A tryptophan lies on a strand at this binding site, in the company of other aromatic side chains and bordered by lysines and arginines. The target is a ribonuclease P protein component from unclassified Elusimicrobiota, and the binder is a nanobody. All structures here are models, so read every effect on binding as a prediction rather than a measurement.

Target: MTEGLGFGPDARLLDRADFRAVFKEGKKTVGKWLILWHRAGPADRAPRLGLSVSSKVGGAVRRNRLKRLLRETFRLRRAQLAEGLSVVAYPRPGCPWTSRADAERDFLELLKRAGLLRA

Starting nanobody: QVQLQESGGGLVQAGGSLRLSCAASGTDIEVNPMGWYRQAPGKEREFVATILILGITDYADSVKGRFTISRDNAKNTVYLQMNSLKPEDTAVYYCAVNLGERYTYDESDYYWGQGTQVTVSS

Folding the sequences together gives this model.
């Protein structure tokens, strides 16, 4: 349960067409431990997150932890993201994150580099 | 340092099947778009199939329903299953990886294998 910062269907990239558009029409921004694919969208749509977490990062427990860290970071920072943004996040093999702060640092770094934060 | 090694080509009768393989090293095929292209004698190289992150695929119209691209991330290998082959499928088939910031058919960001010959006799 979340304290009003939910990760519901309007916050998720859910269908294949949404993912396809991000990968085919958007851009890739590469960091040390994280890759973001991102695409602009209509200004009246709230930002959305999709996840691609490889089995190369570890077993189900590790994968689910990385997913949770990314979702929590996205929920807490969603108001700071460019309107209409669709972003797919991929934590790279060897990703050392142990806390939400680790994920947030890497997430914000790439968002700044790609110009995806609001002023 | 990226290397792509195609295999599985050969001579086959019309209506037959072949499976091409592309073993990759020096790149992670899970995140970088992989694809198959082909070039018949006297023609420009043309797109055949691609597989993107999350297993999203796309195909040239001429091969839809007959060809299937797939991958094995653990082996870092991409496959092209070619069914119901026709003489017009005769070409050198190339595996390629897109290392650029954008998915595109622009070849400037691609690394290419050496190709494998597929010949379909009538």
């Amino acid at each position: 349960m979340t304290e009003g910062l939910g990760f519901g269907p309007d916050a998720r990239l859910l269908d294949r067409a949404d993912f396809r558009a991000v990968f085919k029409e958007g851009k890739k921004t590469v960091g040390k431990w994280l890759i973001l694919w991102h695409r602009a969208g209509p200004a009246d749509r709230a930002p959305r997150l999709g996840l691609s977490v490889s089995s190369k990062v570890g077993g189900a427990v590790r994968r689910n932890r990385l997913k949770r860290l990314l979702r929590e970071t996205f929920r807490l920072r969603r108001a700071q993201l460019a309107e209409g943004l669709s972003v797919v996040a991929y934590p790279r093999p060897g990703c050392p994150w142990t806390s939400r702060a680790d994920a947030e640092r890497d997430f914000l770094e790439l968002l700044k580099r790609a110009g995806l934060l609001r002023a | 340092q990226v290397q792509l090694q195609e295999s599985g080509g050969g001579l086959v009768q019309a209506g037959g099947s072949l499976r091409l393989s592309c073993a990759a090293s020096g790149t992670d095929i899970e995140v970088n778009p992989m694809g198959w292209y082909r070039q018949a004698p006297g023609k420009e190289r043309e797109f055949v199939a691609t597989i993107l992150i999350l297993g999203i695929t796309d195909y040239a119209d001429s091969v839809k329903g007959r060809f299937t691209i797939s991958r094995d991330n653990a082996k870092n290998t991409v496959y092209l299953q070619m069914n119901s082959l026709k003489p017009e499928d005769t070409a050198v088939y190339y595996c390629a990886v897109n290392l650029g910031e954008r998915y595109t058919y622009d070849e400037s960001d691609y690394y290419w294998g050496q190709g494998t010959q597929v010949t379909v006799s009538s």

Numbering runs sequentially along each chain, not by an antibody scheme. Each step mutates the current lead, the best design so far, and is compared with it.

## Step 1: N32I

The binder's Asn32, in CDR1, hydrogen-bonds to target Lys28. Changing it to isoleucine gives a predicted loss. Ile32 still touches Lys28, but its hydrocarbon side chain cannot hydrogen-bond, which probably explains the setback. The starting design stays.

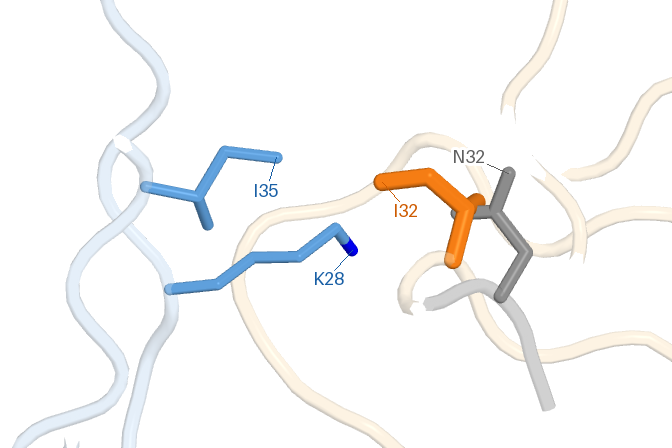
N32I beside Lys28 and Ile35, with the old side chain gray, the new one orange and target residues blue. These views use one predicted model apiece and draw its polar contacts as dashes; some don't hold up in repeat predictions, and the text doesn't count them.

## Step 2: L54N and D58L

Both mutations fall in CDR2, where Leu54 rests against target Phe19, Phe23 and Ser52, and Asp58 forms a salt bridge with target Lys24. The pair is far inferior by the score and is discarded. No reliable binding arrangement emerges. Either reduced nonpolar contact or the missing charge could be responsible.

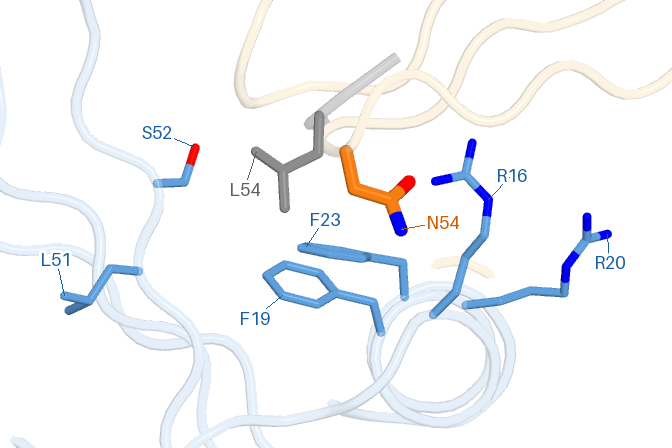
L54N with target Arg16, Phe19, Arg20, Phe23 and Ser52.

## Step 3: L54Q

Leu54, against the two phenylalanines and Ser52, now changes alone to glutamine. A predicted gain makes this the current lead. Gln54 keeps all three contacts and adds a hydrogen bond to target Ser52 and a backbone-mediated one to target Arg16. Glutamine seems long enough to cover the rings while offering a polar tip.

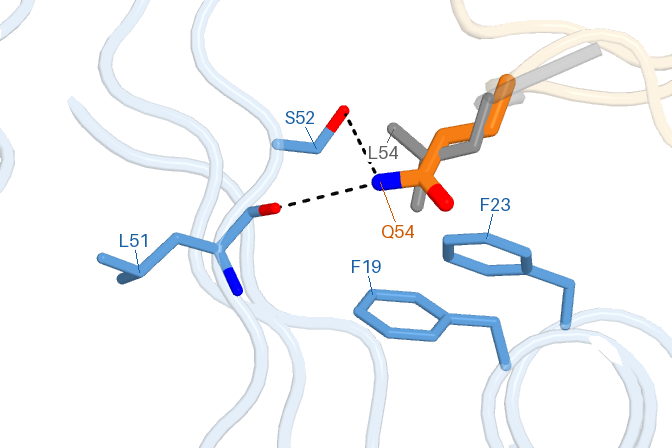
L54Q among target Phe19, Phe23, Leu51 and Ser52.

## Step 4: N32R and R102D

Asn32 bonds to target Lys28, while the binder's Arg102, in CDR3, lies against target Lys27 despite their like charges. Mutating both brings a large predicted loss, and neither change is kept. The model finds no dependable placement for the binder. Arg32 might repel Lys28, but the two effects cannot be separated.

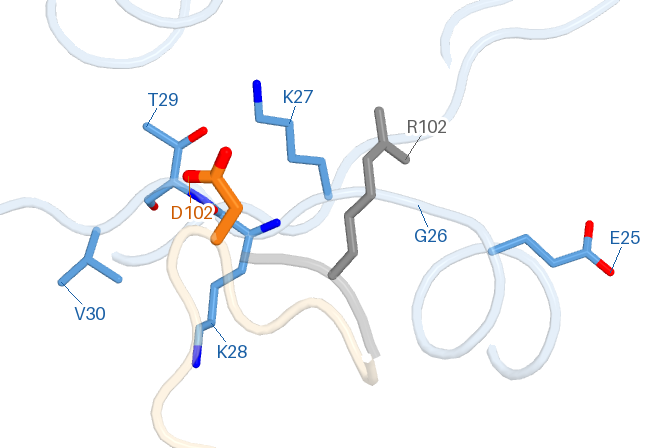
R102D near target Gly26, Lys27 and Lys28, with the variant laid onto the earlier design's pose.

## Step 5: V31P

In CDR1, Val31 touches target Ile35, Trp37 and Tyr90. Proline here leaves the score essentially unchanged, so the current lead stays. Pro31 retains Ile35 and Tyr90 and meets Trp37 through a backbone hydrogen bond. Nearby, the binder's Asp28 gains a bond to Tyr90 while its Glu30 loses a salt bridge to target Lys56, changes that may cancel.

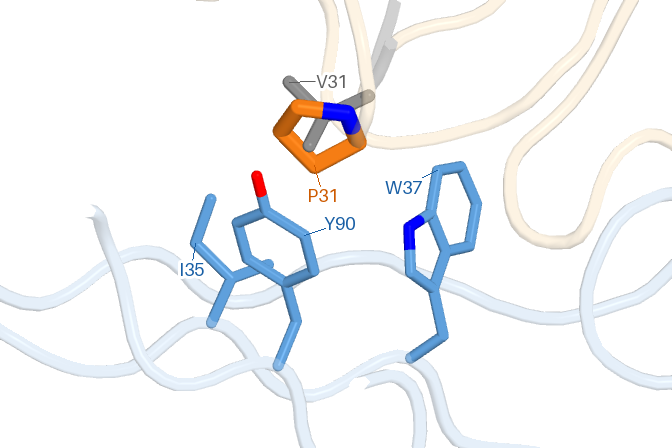
V31P facing target Ile35, Trp37 and Tyr90.

## Step 6: I53F

Ile53 of CDR2 sits against target Phe23, Trp37 and Tyr90. The phenylalanine variant is inferior by the score and is set aside. The ring keeps those partners and adds Ser52, but CDR1 pays: Asp28 loses its salt bridge to target Lys56, and Glu30 its hydrogen bonds to target Ser54 and Tyr90. The extra bulk may displace that neighboring loop.

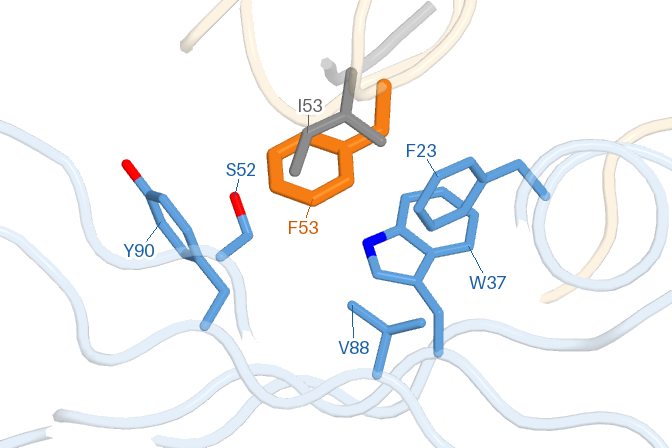
I53F amid target Phe23, Trp37, Ser52 and Tyr90.

## Step 7: T57V

The binder's Thr57 reaches target Arg20 through a backbone hydrogen bond. Valine produces no appreciable predicted change and is not adopted. The bond survives, suggesting that the threonine hydroxyl matters little.

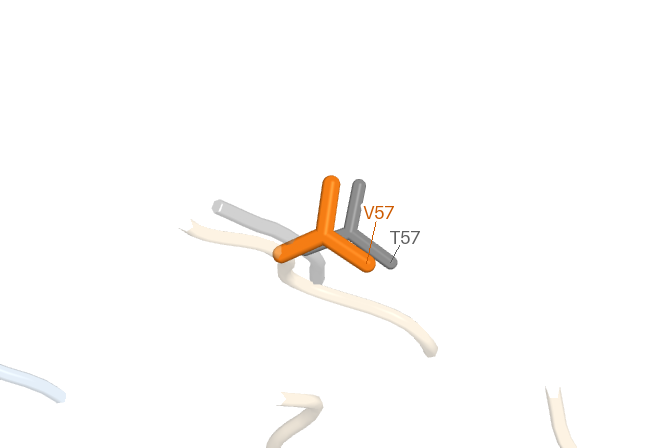
T57V, with no target residue close enough to be drawn.

## Step 8: I53L and Q54M

Ile53 contacts target Phe23, Trp37 and Tyr90, while Gln54 lies on Phe19, Phe23 and Ser52 and hydrogen-bonds to Ser52 and Arg16. The double mutant is superior by the score and becomes the current lead.

Leu53 trades Trp37 for Ser52. Met54 keeps the packing without glutamine's hydrogen bonds, and the binder's Asp28 now touches and bonds to Tyr90. Flexible nonpolar chains may fit this aromatic surface well while leaving room for CDR1, though neither mutation can be credited alone.

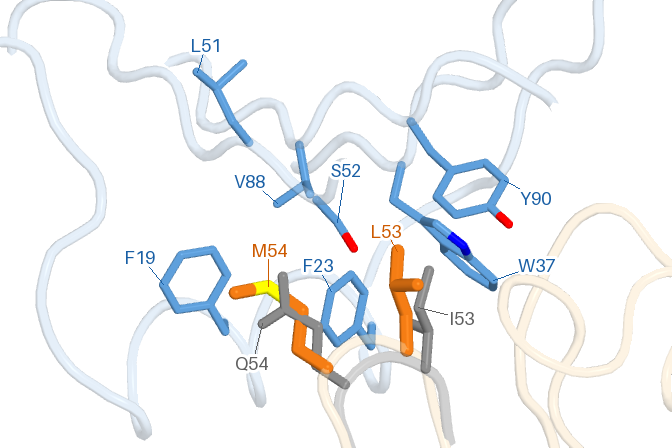
I53L and Q54M against target Phe19, Phe23, Trp37, Ser52 and Tyr90.

## Step 9: R102E

Arg102 lies along target Lys27, and glutamate reverses its charge. The result is a large predicted loss, so arginine stays. Glu102 still touches Lys27 but forms no salt bridge, and in CDR1 Asp28 lets go of Tyr90. The contacts do not explain so steep a drop, but they show that a nearby lysine is no guarantee an acid will help.

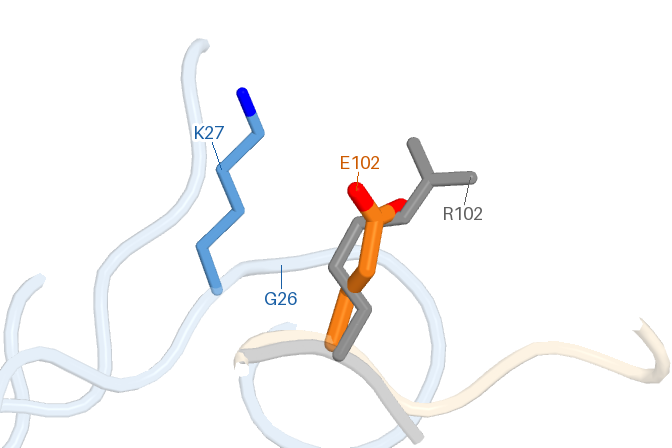
R102E beside target Gly26 and Lys27.

## Step 10: D28M and G55Y

The binder's Asp28 pairs with target Lys56 and bonds to Tyr90, while Gly55 of CDR2 has a backbone hydrogen bond to target Arg16. By the score this combination is far inferior, and it is dropped. Met28 touches Tyr90 and Pro93 but makes neither polar interaction, and Tyr55 keeps the Arg16 bond. The lost charge is a plausible cause, although replacing a flexible glycine may also cost.

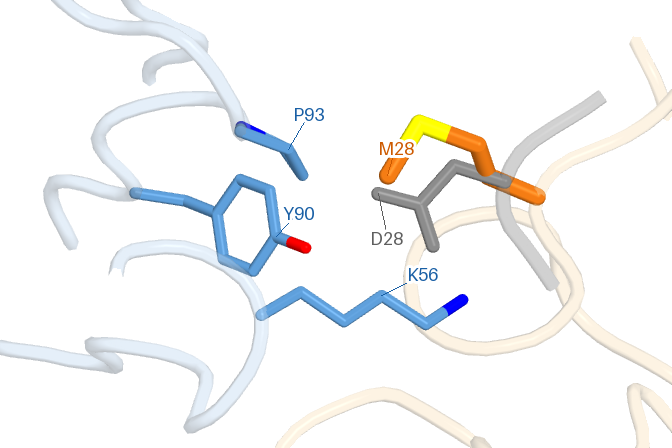
D28M near target Lys56, Tyr90 and Pro93.

## Step 11: L53F

Leu53 nestles against target Phe23, Ser52 and Tyr90. Substituting phenylalanine gives a predicted loss, leaving leucine in place. The ring adds Trp37, yet Asp28 loses Tyr90 and Glu30 loses its bond to target Ser54. As in step 6, a ring here seems to disturb CDR1.

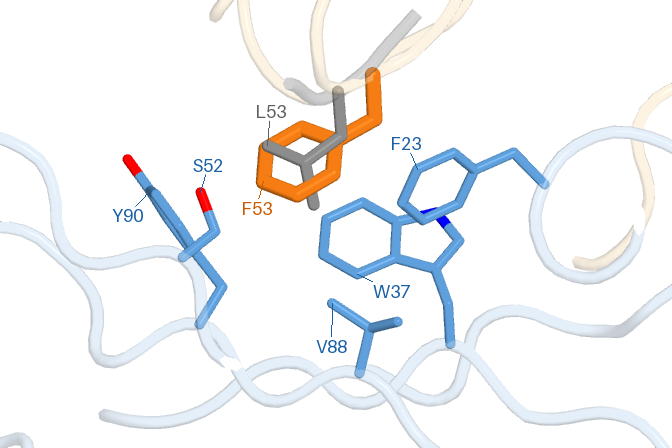
L53F within reach of target Phe23, Trp37, Ser52 and Tyr90.

## Step 12: L53Y

The same leucine, on Phe23, Ser52 and Tyr90, becomes tyrosine. This time the predicted loss is large, and the current lead holds. Tyr53 adds Trp37 and a hydrogen bond to Ser52, but Asp28 again parts from Tyr90. Crowding, perhaps compounded by burying a hydroxyl, appears to outweigh the new contacts.

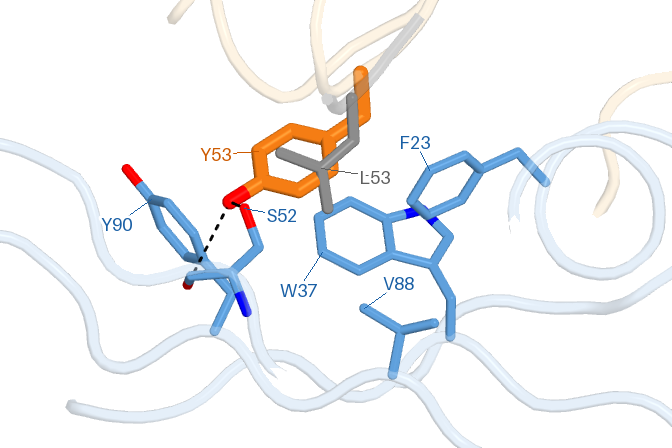
L53Y surrounded by target Phe23, Trp37, Ser52 and Tyr90.

## Step 13: V31P

In the current lead, Val31 touches target Ile35 and Tyr90 and has a backbone hydrogen bond to Trp37. Proline, tried again, proves superior by the score and is carried forward. Its contacts match valine's, while Asp28 shifts its packing from Tyr90 to target Pro93. Proline may stiffen CDR1 in a shape that suits the design now that positions 53 and 54 have changed, which would account for the contrast with step 5.

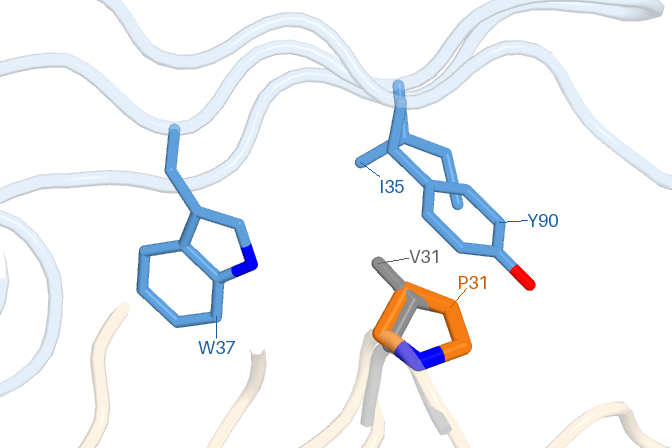
V31P alongside target Ile35, Trp37 and Tyr90.

## Step 14: P31N

Pro31 contacts target Ile35 and Tyr90, with the backbone bond to Trp37. Asparagine causes a large predicted loss, so proline remains. Asn31 keeps the two contacts but not the bond, and the salt bridge from Glu30 to target Lys56 disappears, as does the binder's Gly100 bond to target Lys28. A polar, less constrained residue probably suits this nonpolar patch poorly.

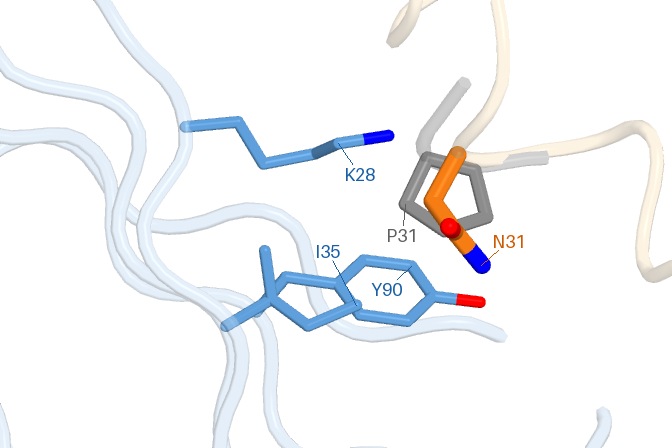
P31N next to target Lys28, Ile35 and Tyr90.

## Step 15: G100L

Gly100, in CDR3, makes a backbone hydrogen bond with target Lys28. The leucine variant is far inferior by the score and is not retained. That bond persists, although Glu30 loses its salt bridge to Lys56. The contacts say little about the size of the loss; the loop may need glycine's smallness or backbone freedom.

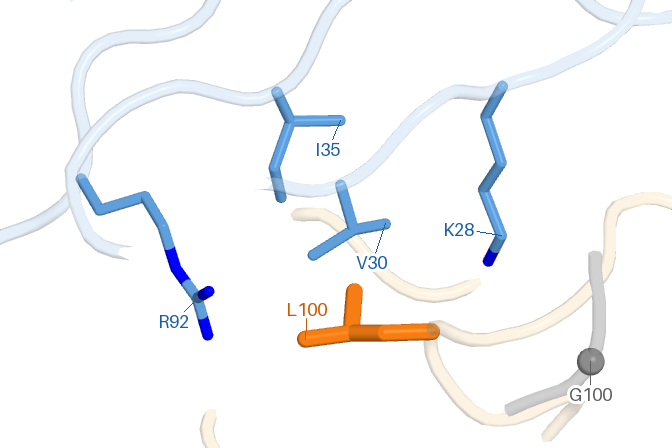
G100L near target Lys28, Val30, Ile35 and Arg92, with the old binder laid onto the new pose.

## Step 16: D28Q

The binder's Asp28 forms a salt bridge with target Lys56, bonds to Tyr90 and touches Pro93. Glutamine brings a predicted loss, so aspartate stays. Gln28 manages only a hydrogen bond to Lys56, and Glu30's salt bridge to that lysine also goes. Negative charge appears valuable here, consistent with step 10.

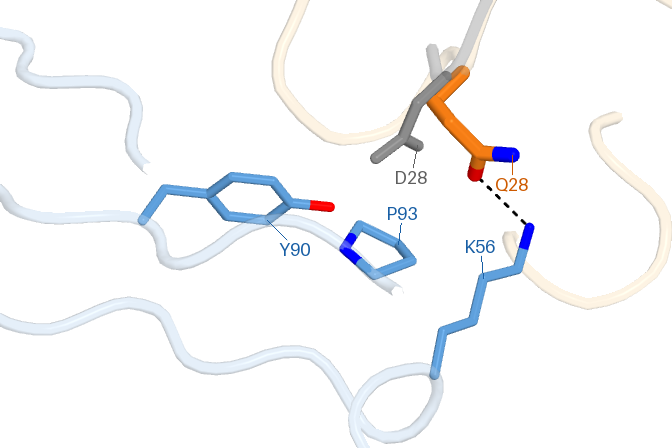
D28Q with target Lys56, Tyr90 and Pro93.

## The resulting design

The best design overall comes from step 13 and differs from the start by V31P, I53L and L54M. It is far superior to the start by the score, and its interface is modeled with confidence.

Final nanobody: QVQLQESGGGLVQAGGSLRLSCAASGTDIEPNPMGWYRQAPGKEREFVATILLMGITDYADSVKGRFTISRDNAKNTVYLQMNSLKPEDTAVYYCAVNLGERYTYDESDYYWGQGTQVTVSS

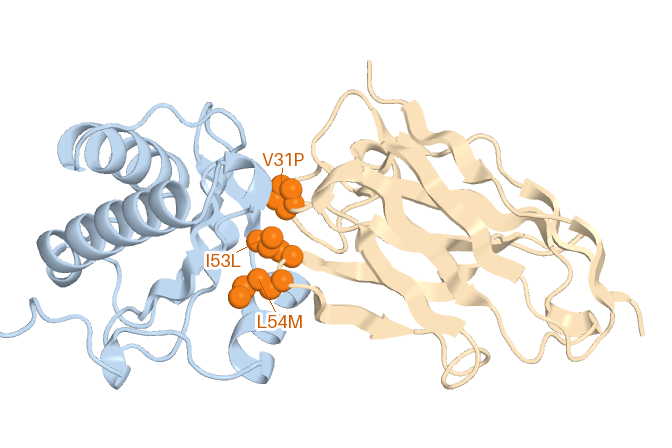
The whole final complex, with the target pale blue, the binder pale orange and side chains that differ from the start as orange spheres.

## What this target wants

The predictions favor nonpolar, nonaromatic side chains over the target's aromatic core. Binder Leu53 and Met54 together cover Phe19, Phe23, Ser52 and Tyr90, supported by Ile56, and glutamine also serves at 54. Proline at 31 suits Ile35 and Tyr90 once that pair is in place.

Around the basic rim, the models favor aspartate at binder position 28 for Lys56, asparagine at 32 for Lys28, glycine at 100 and arginine at 102. Binder Glu30 and Asp58 also make salt bridges, though neither is tested alone, while position 57 accepts threonine or valine.

The changes to avoid, by these predictions, are aromatic rings at 53, asparagine at 31, isoleucine at 32, bulk at 100, loss of charge at 28 and glutamate at 102. An added contact is worth little if it loosens the neighboring loop's hold on Tyr90 and Lys56.